An aspartate holds out its negative charge from a loop on this target, a LIM zinc-binding domain-containing protein from Digenea. The site around it also takes in a short strand, a helical stretch and the tail of the chain.

The target sequence is: MPKTEKCVRCGKSVYANERMEAGDKIWHRLCFRCSVCDMSLNLNNYAQSDQILYCKKHYQENVLAKNTQTPI

The starting binder is a nanobody: QVQLVESGGGLVQAGGSLRLSCAASGYISSSTIFGWFRQAPGKEREGVAAMNYNGFVTLYADSVKGRFTISRDKGKNTVYLQMDSLKPEDTATYYCAARRYSGGEYTPYQWGQGTQVTVSS

In silico complex, binder last:
């Protein structure tokens, strides 16, 4: 049904009391975790690239650090 | 594609401050990464600061940590570089840049035209 939202991580339905939204994507609160270290995240400490979530440390190390090293 | 236009460069004395602006337009998403780079004459372009699309995560070159701050407006596609305690060695052309990181891959950089920063002693 078009009104049922699915968690990006687990694919199961998400209801209002467990809903986390970031970057036009939806997760369960308990699925809102770093893809590298599985640390719990919230809207004040997450980073995102498409449907992949990171804590700030792992985003910095795995995504941003490589970005600053690329020559033209 | 994203289009980037820098402004705010100029001549400043050592110890001074400047704020660079980068007006970004076109396609911007949660996979977008913004950066500032600089290039002094005779040197290779080097990364100065980087930031994810919403500004929550930043990274700085060691040479500018504590002096430079990358940020953006929440409601605008404008990226900033606040430069404080400027030194003559910060003299360079500064470039705003963007690319995307998705599926483990980076897209090529899109570059602004650059803005000159000259720091006199």
């Amino acid at each position: 049904m078009p009104k049922t939202e699915k968690c990006v991580r687990c694919g199961k339905s998400v209801y209002a009391n467990e809903r986390m939204e970031a970057g036009d994507k939806i997760w369960h609160r308990l699925c809102f975790r770093c893809s590298v270290c599985d640390m719990s995240l919230n809207l004040n400490n997450y980073a995102q690239s498409d449907q992949i979530l990171y804590c700030k440390k792992h985003y910095q190390e795995n995504v941003l650090a490589k970005n600053t090293q690329t020559p033209i | 594609q994203v289009q980037l236009v820098e402004s705010g460069g100029g001549l400043v004395q050592a110890g001074g401050s400047l704020r660079l602006s980068c007006a970004a337009s076109g396609y911007i998403s949660s996979s977008t990464i913004f950066g500032w780079f600089r290039q002094a004459p005779g040197k290779e372009r080097e990364g100065v600061a980087a930031m994810n699309y919403n500004g929550f995560v930043t990274l700085y070159a060691d040479s500018v940590k504590g002096r430079f701050t990358i940020s953006r407006d929440k409601g605008k596609n404008t990226v900033y570089l606040q430069m404080d305690s400027l030194k003559p060695e910060d003299t360079a052309t500064y470039y705003c840049a963007a690319r995307r990181y998705s599926g483990g891959e980076y897209t090529p950089y899109q570059w602004g035209q650059g803005t000159q920063v000259t720091v006199s002693s």

All structures here are computed, and each mutation's effect is deduced from how a model rates the interface, with nothing measured. Numbering runs sequentially along each chain, without an antibody scheme.

At the outset, the nanobody's CDR1 loop touches the target's Gln48, Val63 and Leu64. CDR2 lies along the target's helical face from Lys56 to Leu64, while CDR3 hydrogen bonds to target residues including Ser49, Asp50 and Asn67. Each mutant is made from the current lead, initially this design, and compared with it.

Q: What happens with tyrosine in place of Ile33 in CDR1 and aspartate in place of Thr58 in CDR2?

A: The model predicts a large loss. Ile33 rests against the target's Val63 and Leu64, and Thr58's backbone hydrogen bonds to target Gln60. The mutant cannot be placed reliably, so its contacts are unknown. A bulky ring may crowd that hydrophobic patch, though the new charge could also be responsible.

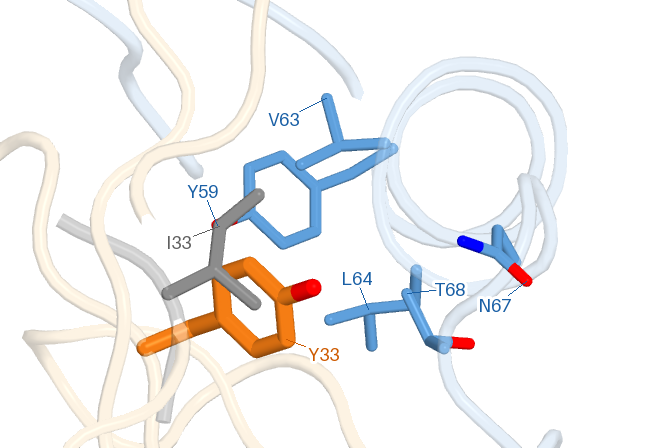
Tyrosine in place of Ile33, near target Val63 and Leu64, with the old side chain gray, the new one orange and target residues blue. In every panel, a dashed line is a polar contact in that particular model; the text goes by what most predictions agree on, which may be fewer bonds.

Q: How about isoleucine in place of Met51 and leucine in place of Asn52, both in CDR2?

A: This mutant is expected to be a far weaker binder. In the current lead, Met51 only grazes target Leu64, while Asn52 sits against target Tyr59. Leucine might seem a natural partner for an aromatic ring, but no dependable pose emerges to show what goes wrong.

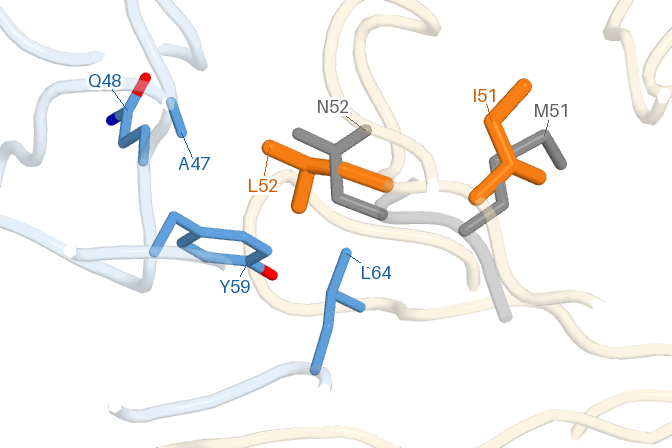
Leucine in place of Asn52 and isoleucine in place of Met51, with target Tyr59 and Leu64.

Q: What comes of aspartate in place of Phe56 in CDR2 and phenylalanine in place of Tyr106 in CDR3?

A: Predicted binding stays about level, and the current lead stands. Binder position 56 trades packing on target Tyr46 for a salt bridge with target Lys56. Phe106 still leans on target Lys66 but, lacking a hydroxyl, loses the hydrogen bond to the backbone of target Val63. Gains and losses may cancel.

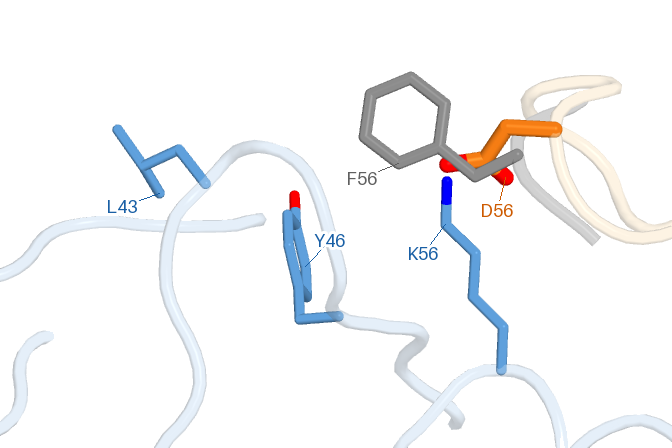
Aspartate in place of Phe56, with target Leu43, Tyr46 and Lys56.

Q: Suppose CDR3 takes proline in place of Arg100 and threonine in place of Ser102?

A: The pair is predicted to diminish binding. Arg100 only brushes target Asp50, but Ser102 hydrogen bonds to it, and neither replacement keeps a stable contact. The binder's Tyr101 also loses its backbone bond to target Ser49, despite new contacts outside this loop. Either proline's rigidity or threonine's extra methyl could be reshaping CDR3.

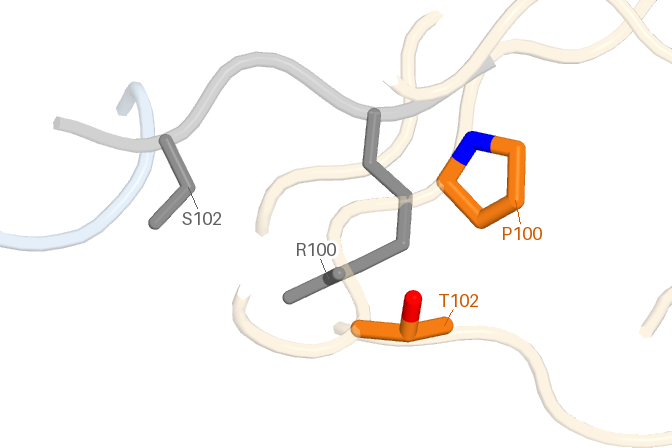
Threonine in place of Ser102 and proline in place of Arg100, with the old binder laid onto the new pose and no target residue near enough to draw.

Q: And in CDR1, aspartate in place of Ser30 with threonine in place of Ser31?

A: The mutant scores about even with the current lead and is not kept. Where Ser30 simply touches target Gln48, Asp30 adds hydrogen bonds to that residue and the target's Asp50 backbone, plus a salt bridge to target Lys25. Thr31 fits closer against target Ser49 and Asp50. Polar groups must shed water to pair up, which may be why the extra contacts bring no clear benefit.

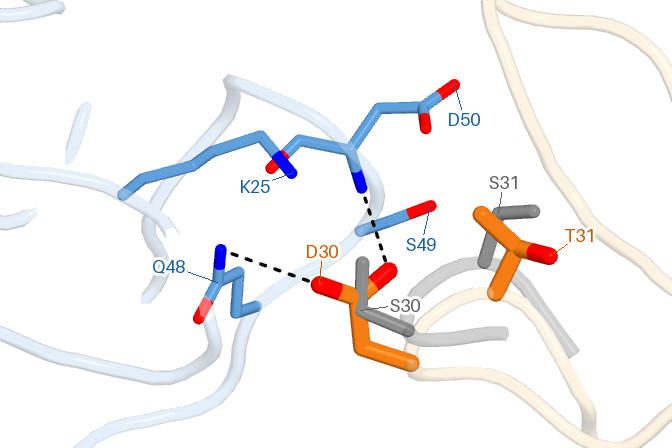
Aspartate in place of Ser30 and threonine in place of Ser31, with target Lys25, Gln48, Ser49 and Asp50.

Q: What about histidine in place of Ser30 and leucine in place of Arg100?

A: Together they are predicted to boost binding, and both pass into the current lead. The histidine ring keeps target Gln48 and reaches target Gly23, while Leu100 makes no lasting contact. The binder's Ser31 now hydrogen bonds to both side chain and backbone of target Asp50, and its Asn54 to the backbone of target Tyr46. CDR1 appears better seated, though either mutation could be the cause.

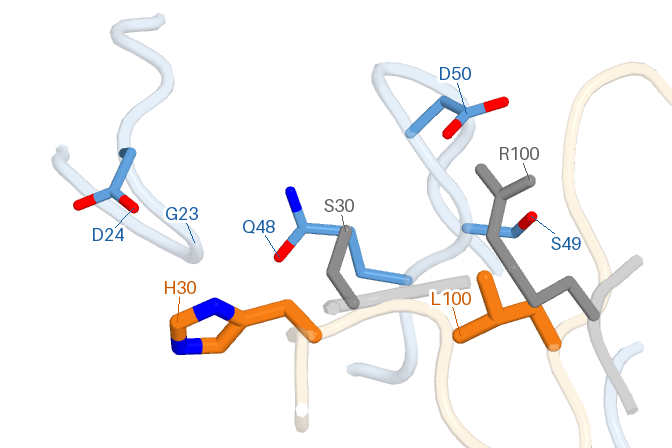
Histidine in place of Ser30 and leucine in place of Arg100, with target Gly23, Asp24, Gln48 and Asp50.

Q: How does the binder fare with tyrosine in place of Asn54 in CDR2 and histidine in place of Ser102?

A: By the model, it is much less likely to bind. Two small hydrogen-bonding residues give way to rings: Asn54, which holds the target's Tyr46 backbone, and Ser102, which holds target Asp50. Crowding is plausible, but there is no trustworthy pose in which to check.

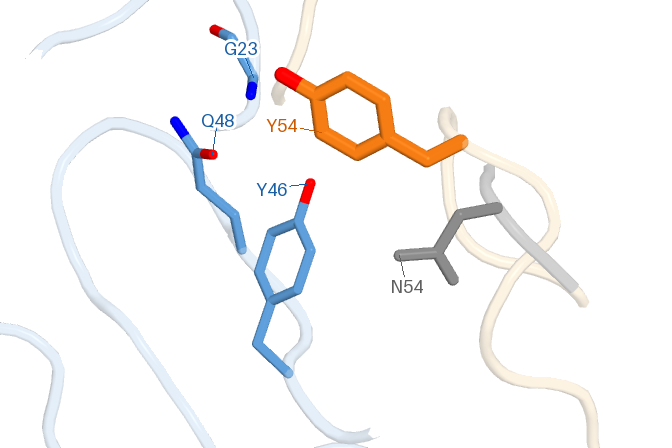
Tyrosine in place of Asn54, with target Gly23, Tyr46 and Gln48.

Q: What follows from glutamine in place of Phe56 and asparagine in place of Ser102?

A: The result is a predicted loss. Phe56 covers the target loop from Leu43 to Tyr46, which glutamine merely skims. Asn102 fails to reproduce serine's bond to target Asp50, and the binder's Ser31 and Gly103 each lose a bond to it too. That network may depend on serine's short reach, although the lost ring confounds the comparison.

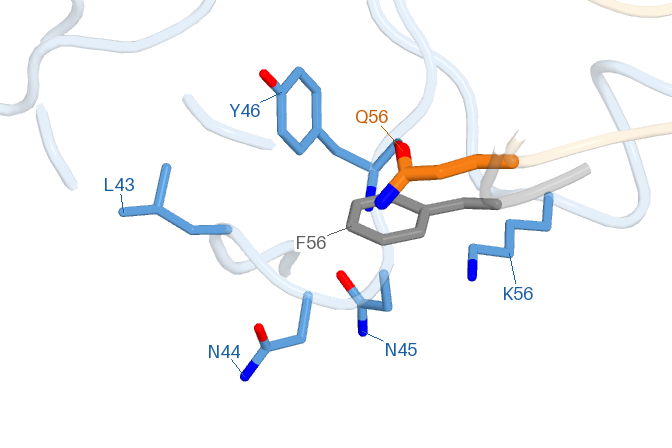
Glutamine in place of Phe56, with target Leu43 through Tyr46 and Lys56.

Q: Now consider tryptophan in place of Phe56 and, in CDR3, arginine in place of Tyr109. What changes?

A: This mutant scores below the current lead. Tryptophan, though larger, covers only target Asn44 and Asn45, and the binder's Asn54 lets go of target Tyr46. Arg109 keeps tyrosine's bond to target Asn67 and adds bonds to the target backbone at Asn67 and Thr70. Those additions apparently do not offset a looser CDR2.

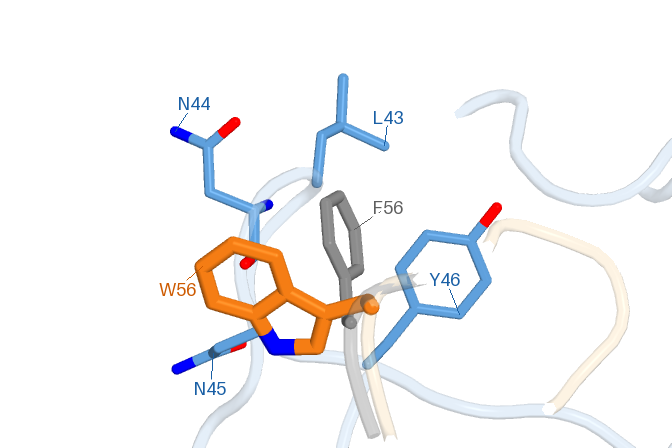
Tryptophan in place of Phe56, with target Leu43, Asn44, Asn45 and Tyr46.

Q: What does CDR3 do with glycine in place of Ser102 and alanine in place of Gly103?

A: A weaker binder is expected. Ser102 and the backbone of Gly103 both hydrogen bond to target Asp50, and neither new residue stays in touch with the target. The binder's Ser31 loses its bond to that carboxylate as well. The binder's Tyr101 moves against Asp50, but packing is probably a poor substitute for donors around a charge.

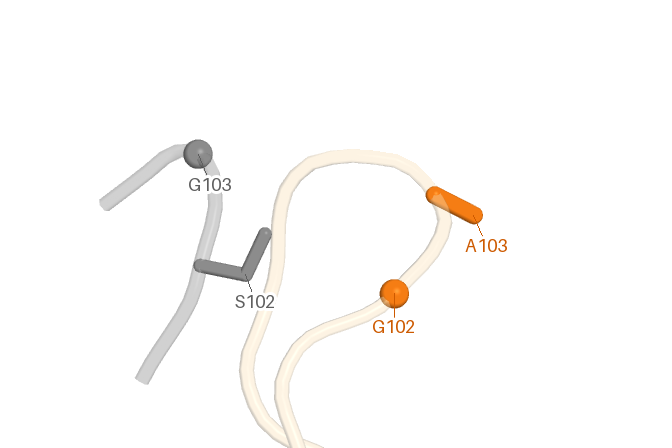
Glycine in place of Ser102 and alanine in place of Gly103, with the old binder laid onto the new pose and no target residue within drawing range.

Q: What of tyrosine in place of Ser31 and, in CDR3, asparagine in place of Arg99?

A: Predicted binding falls sharply. Tyr31 lies against target Gln48 and Asp50 without serine's hydrogen bonds, and Asn99 seems too short to retain arginine's bond to target Asn67. The whole pose shifts, costing contacts with target Tyr46, Ser49 and Gln60. Weakening two separate anchors at once may explain the move.

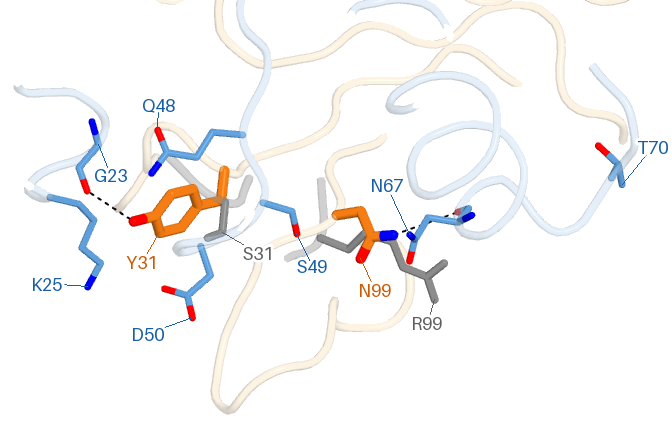
Tyrosine in place of Ser31 and asparagine in place of Arg99, with target Gln48, Asp50 and Asn67.

Q: And leucine in place of Ser31, with phenylalanine in place of Ala50 in CDR2?

A: The model rates this mutant less likely to bind. Leu31 contacts the target from Gln48 to Asp50, but its side chain cannot donate a hydrogen bond. Phe50 reaches target Thr68, whereas alanine hardly meets the target. Some bonds form elsewhere, while those to the target's Tyr46 and Ser49 disappear. Added bulk seems to rearrange the interface without improving it.

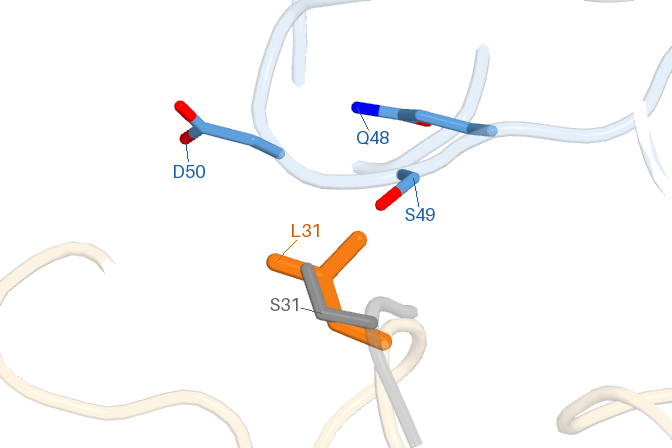
Leucine in place of Ser31, with target Gln48, Ser49 and Asp50.

Q: Where do phenylalanine in place of Asn52 and histidine in place of Tyr106 take us?

A: They bring a large predicted loss. Asn52 adjoins target Tyr59, and Tyr106 nestles against target Val63, Lys66 and Asn67, with hydrogen bonds to the backbone there. The mutant's placement is too uncertain to interpret. Both hydrophobic replacements of Asn52 fare badly, although each comes with a second mutation.

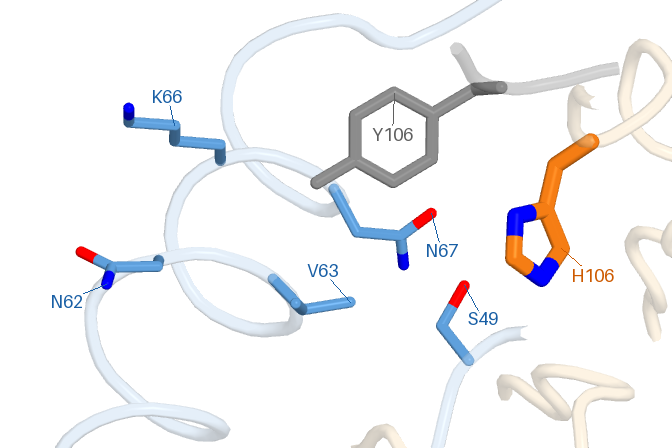
Histidine in place of Tyr106, laid onto the earlier design's pose, with target Val63, Lys66 and Asn67.

Q: What happens in CDR2 with glycine in place of Thr58 and isoleucine in place of Leu59?

A: These mutations are predicted to diminish binding. Gly58 preserves the bond to target Gln60, which needs only backbone. Leu59 spans target Gln60, Leu64 and Ala65, but isoleucine, branching nearer the backbone, retains only Leu64. The binder's Tyr106 also loses its bond to target Asn67. Side-chain shape may matter here, as may glycine's flexibility.

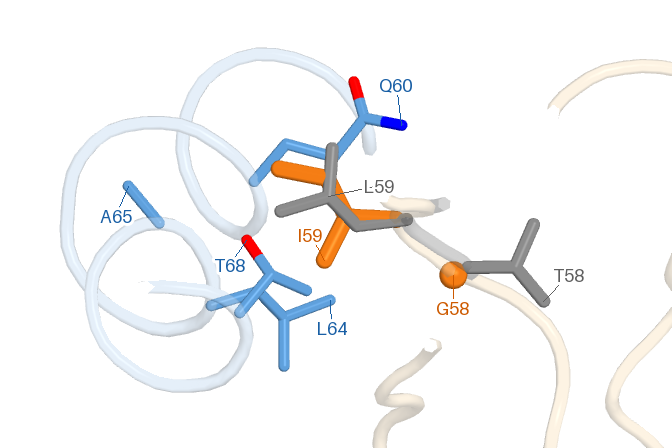
Isoleucine in place of Leu59 and glycine in place of Thr58, with target Gln60, Leu64 and Ala65.

Q: How about serine in place of Ala50 and glutamine in place of Arg99?

A: This is a predicted gain, and the current lead adopts both mutations. Ser50 stays at the fringe of target Leu64 and Ile72. Gln99, longer than asparagine, maintains the hydrogen bond to target Asn67 without arginine's charge. The binder's framework residue Phe37 also comes to rest on target Thr70. The target's tail may fit more closely, but these modest differences cannot say which mutation helps.

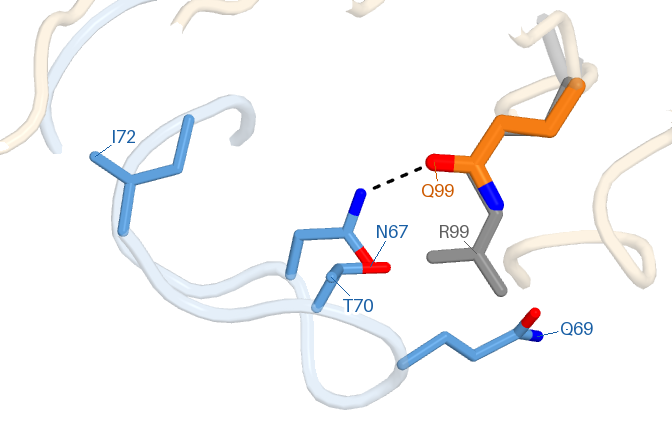
Glutamine in place of Arg99, with target Asn67, Gln69, Thr70 and Ile72.

Q: What is the effect of threonine in place of Ile33 and glycine in place of Ser102?

A: The mutant scores far below the current lead. Thr33 still touches target Leu64, as isoleucine does, but Gly102 has no hydroxyl for target Asp50. The binder's Ser31 again loses that carboxylate, and its His30 leaves target Asp24 and Gln48. Both Gly102 mutants disturb CDR1, suggesting that Ser102 helps hold the two loops in position.

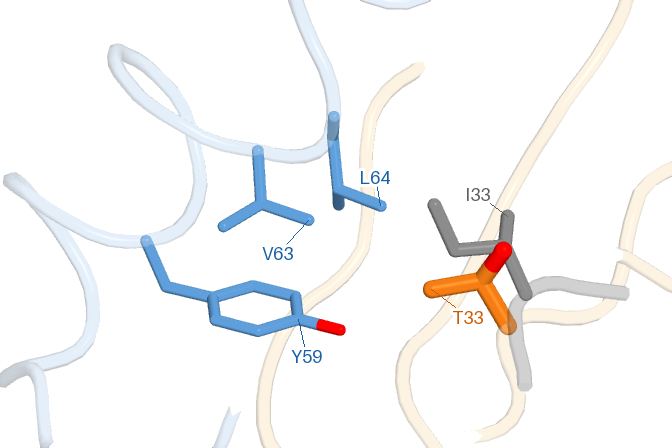
Threonine in place of Ile33, with target Tyr59, Val63 and Leu64.

Q: What do we get from glutamine in place of Phe56 and methionine in place of Leu59?

A: A much weaker binder is expected. In the current lead, Phe56 touches target Asn44 and Leu59 fits among target Gln60, Leu64, Ala65 and Ile72. Both replacements are more flexible and may pack less firmly, but the model settles on no convincing pose to confirm it.

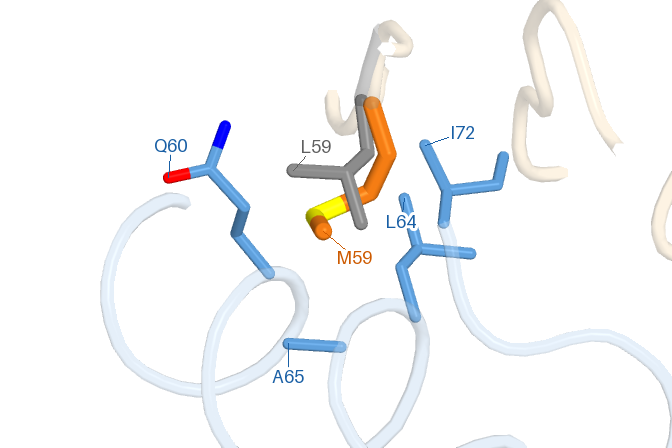
Methionine in place of Leu59, laid onto the earlier design's pose, with target Gln60, Leu64, Ala65 and Ile72.

The best design overall carries histidine in place of Ser30, serine in place of Ala50, glutamine in place of Arg99 and leucine in place of Arg100. It is predicted to bind far better than the start, with moderate confidence in the modelled interface.

Its sequence is: QVQLVESGGGLVQAGGSLRLSCAASGYISHSTIFGWFRQAPGKEREGVASMNYNGFVTLYADSVKGRFTISRDKGKNTVYLQMDSLKPEDTATYYCAAQLYSGGEYTPYQWGQGTQVTVSS

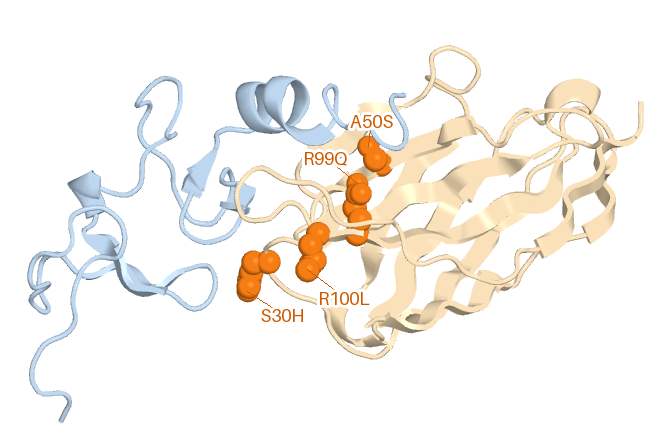
The whole final complex, with the target pale blue, the binder pale orange and side chains that differ from the start as orange spheres.

So what does this target want? Because the mutations come in pairs, single-position preferences remain inferences. Around target Asp50, the predictions favor small hydrogen-bond donors: the binder's Ser31, Ser102 and Gly103 backbone. Every mutant lacking Ser102 scores lower. Beside them, the binder's His30 suits target Gly23, Asp24 and Gln48, and its Tyr101 backbone holds target Ser49.

On the helical face around target Leu64, the predictions favor medium-sized hydrophobic side chains, the binder's Ile33, Val57 and Leu59, with its Asn52 kept beside target Tyr59. At binder position 56, phenylalanine serves, and aspartate appears tolerable. Target Asn67 and the tail are best met by neutral hydrogen-bonding residues with enough reach, the binder's Gln99, Tyr106 and Tyr109.

The predictions argue against bulk at binder positions 31 and 102, hydrophobic replacements at 52, and reshaping Leu59. Extra salt bridges alone bring no clear predicted gain, so the favored binder first keeps the small donors around target Asp50 and the close packing on the helix.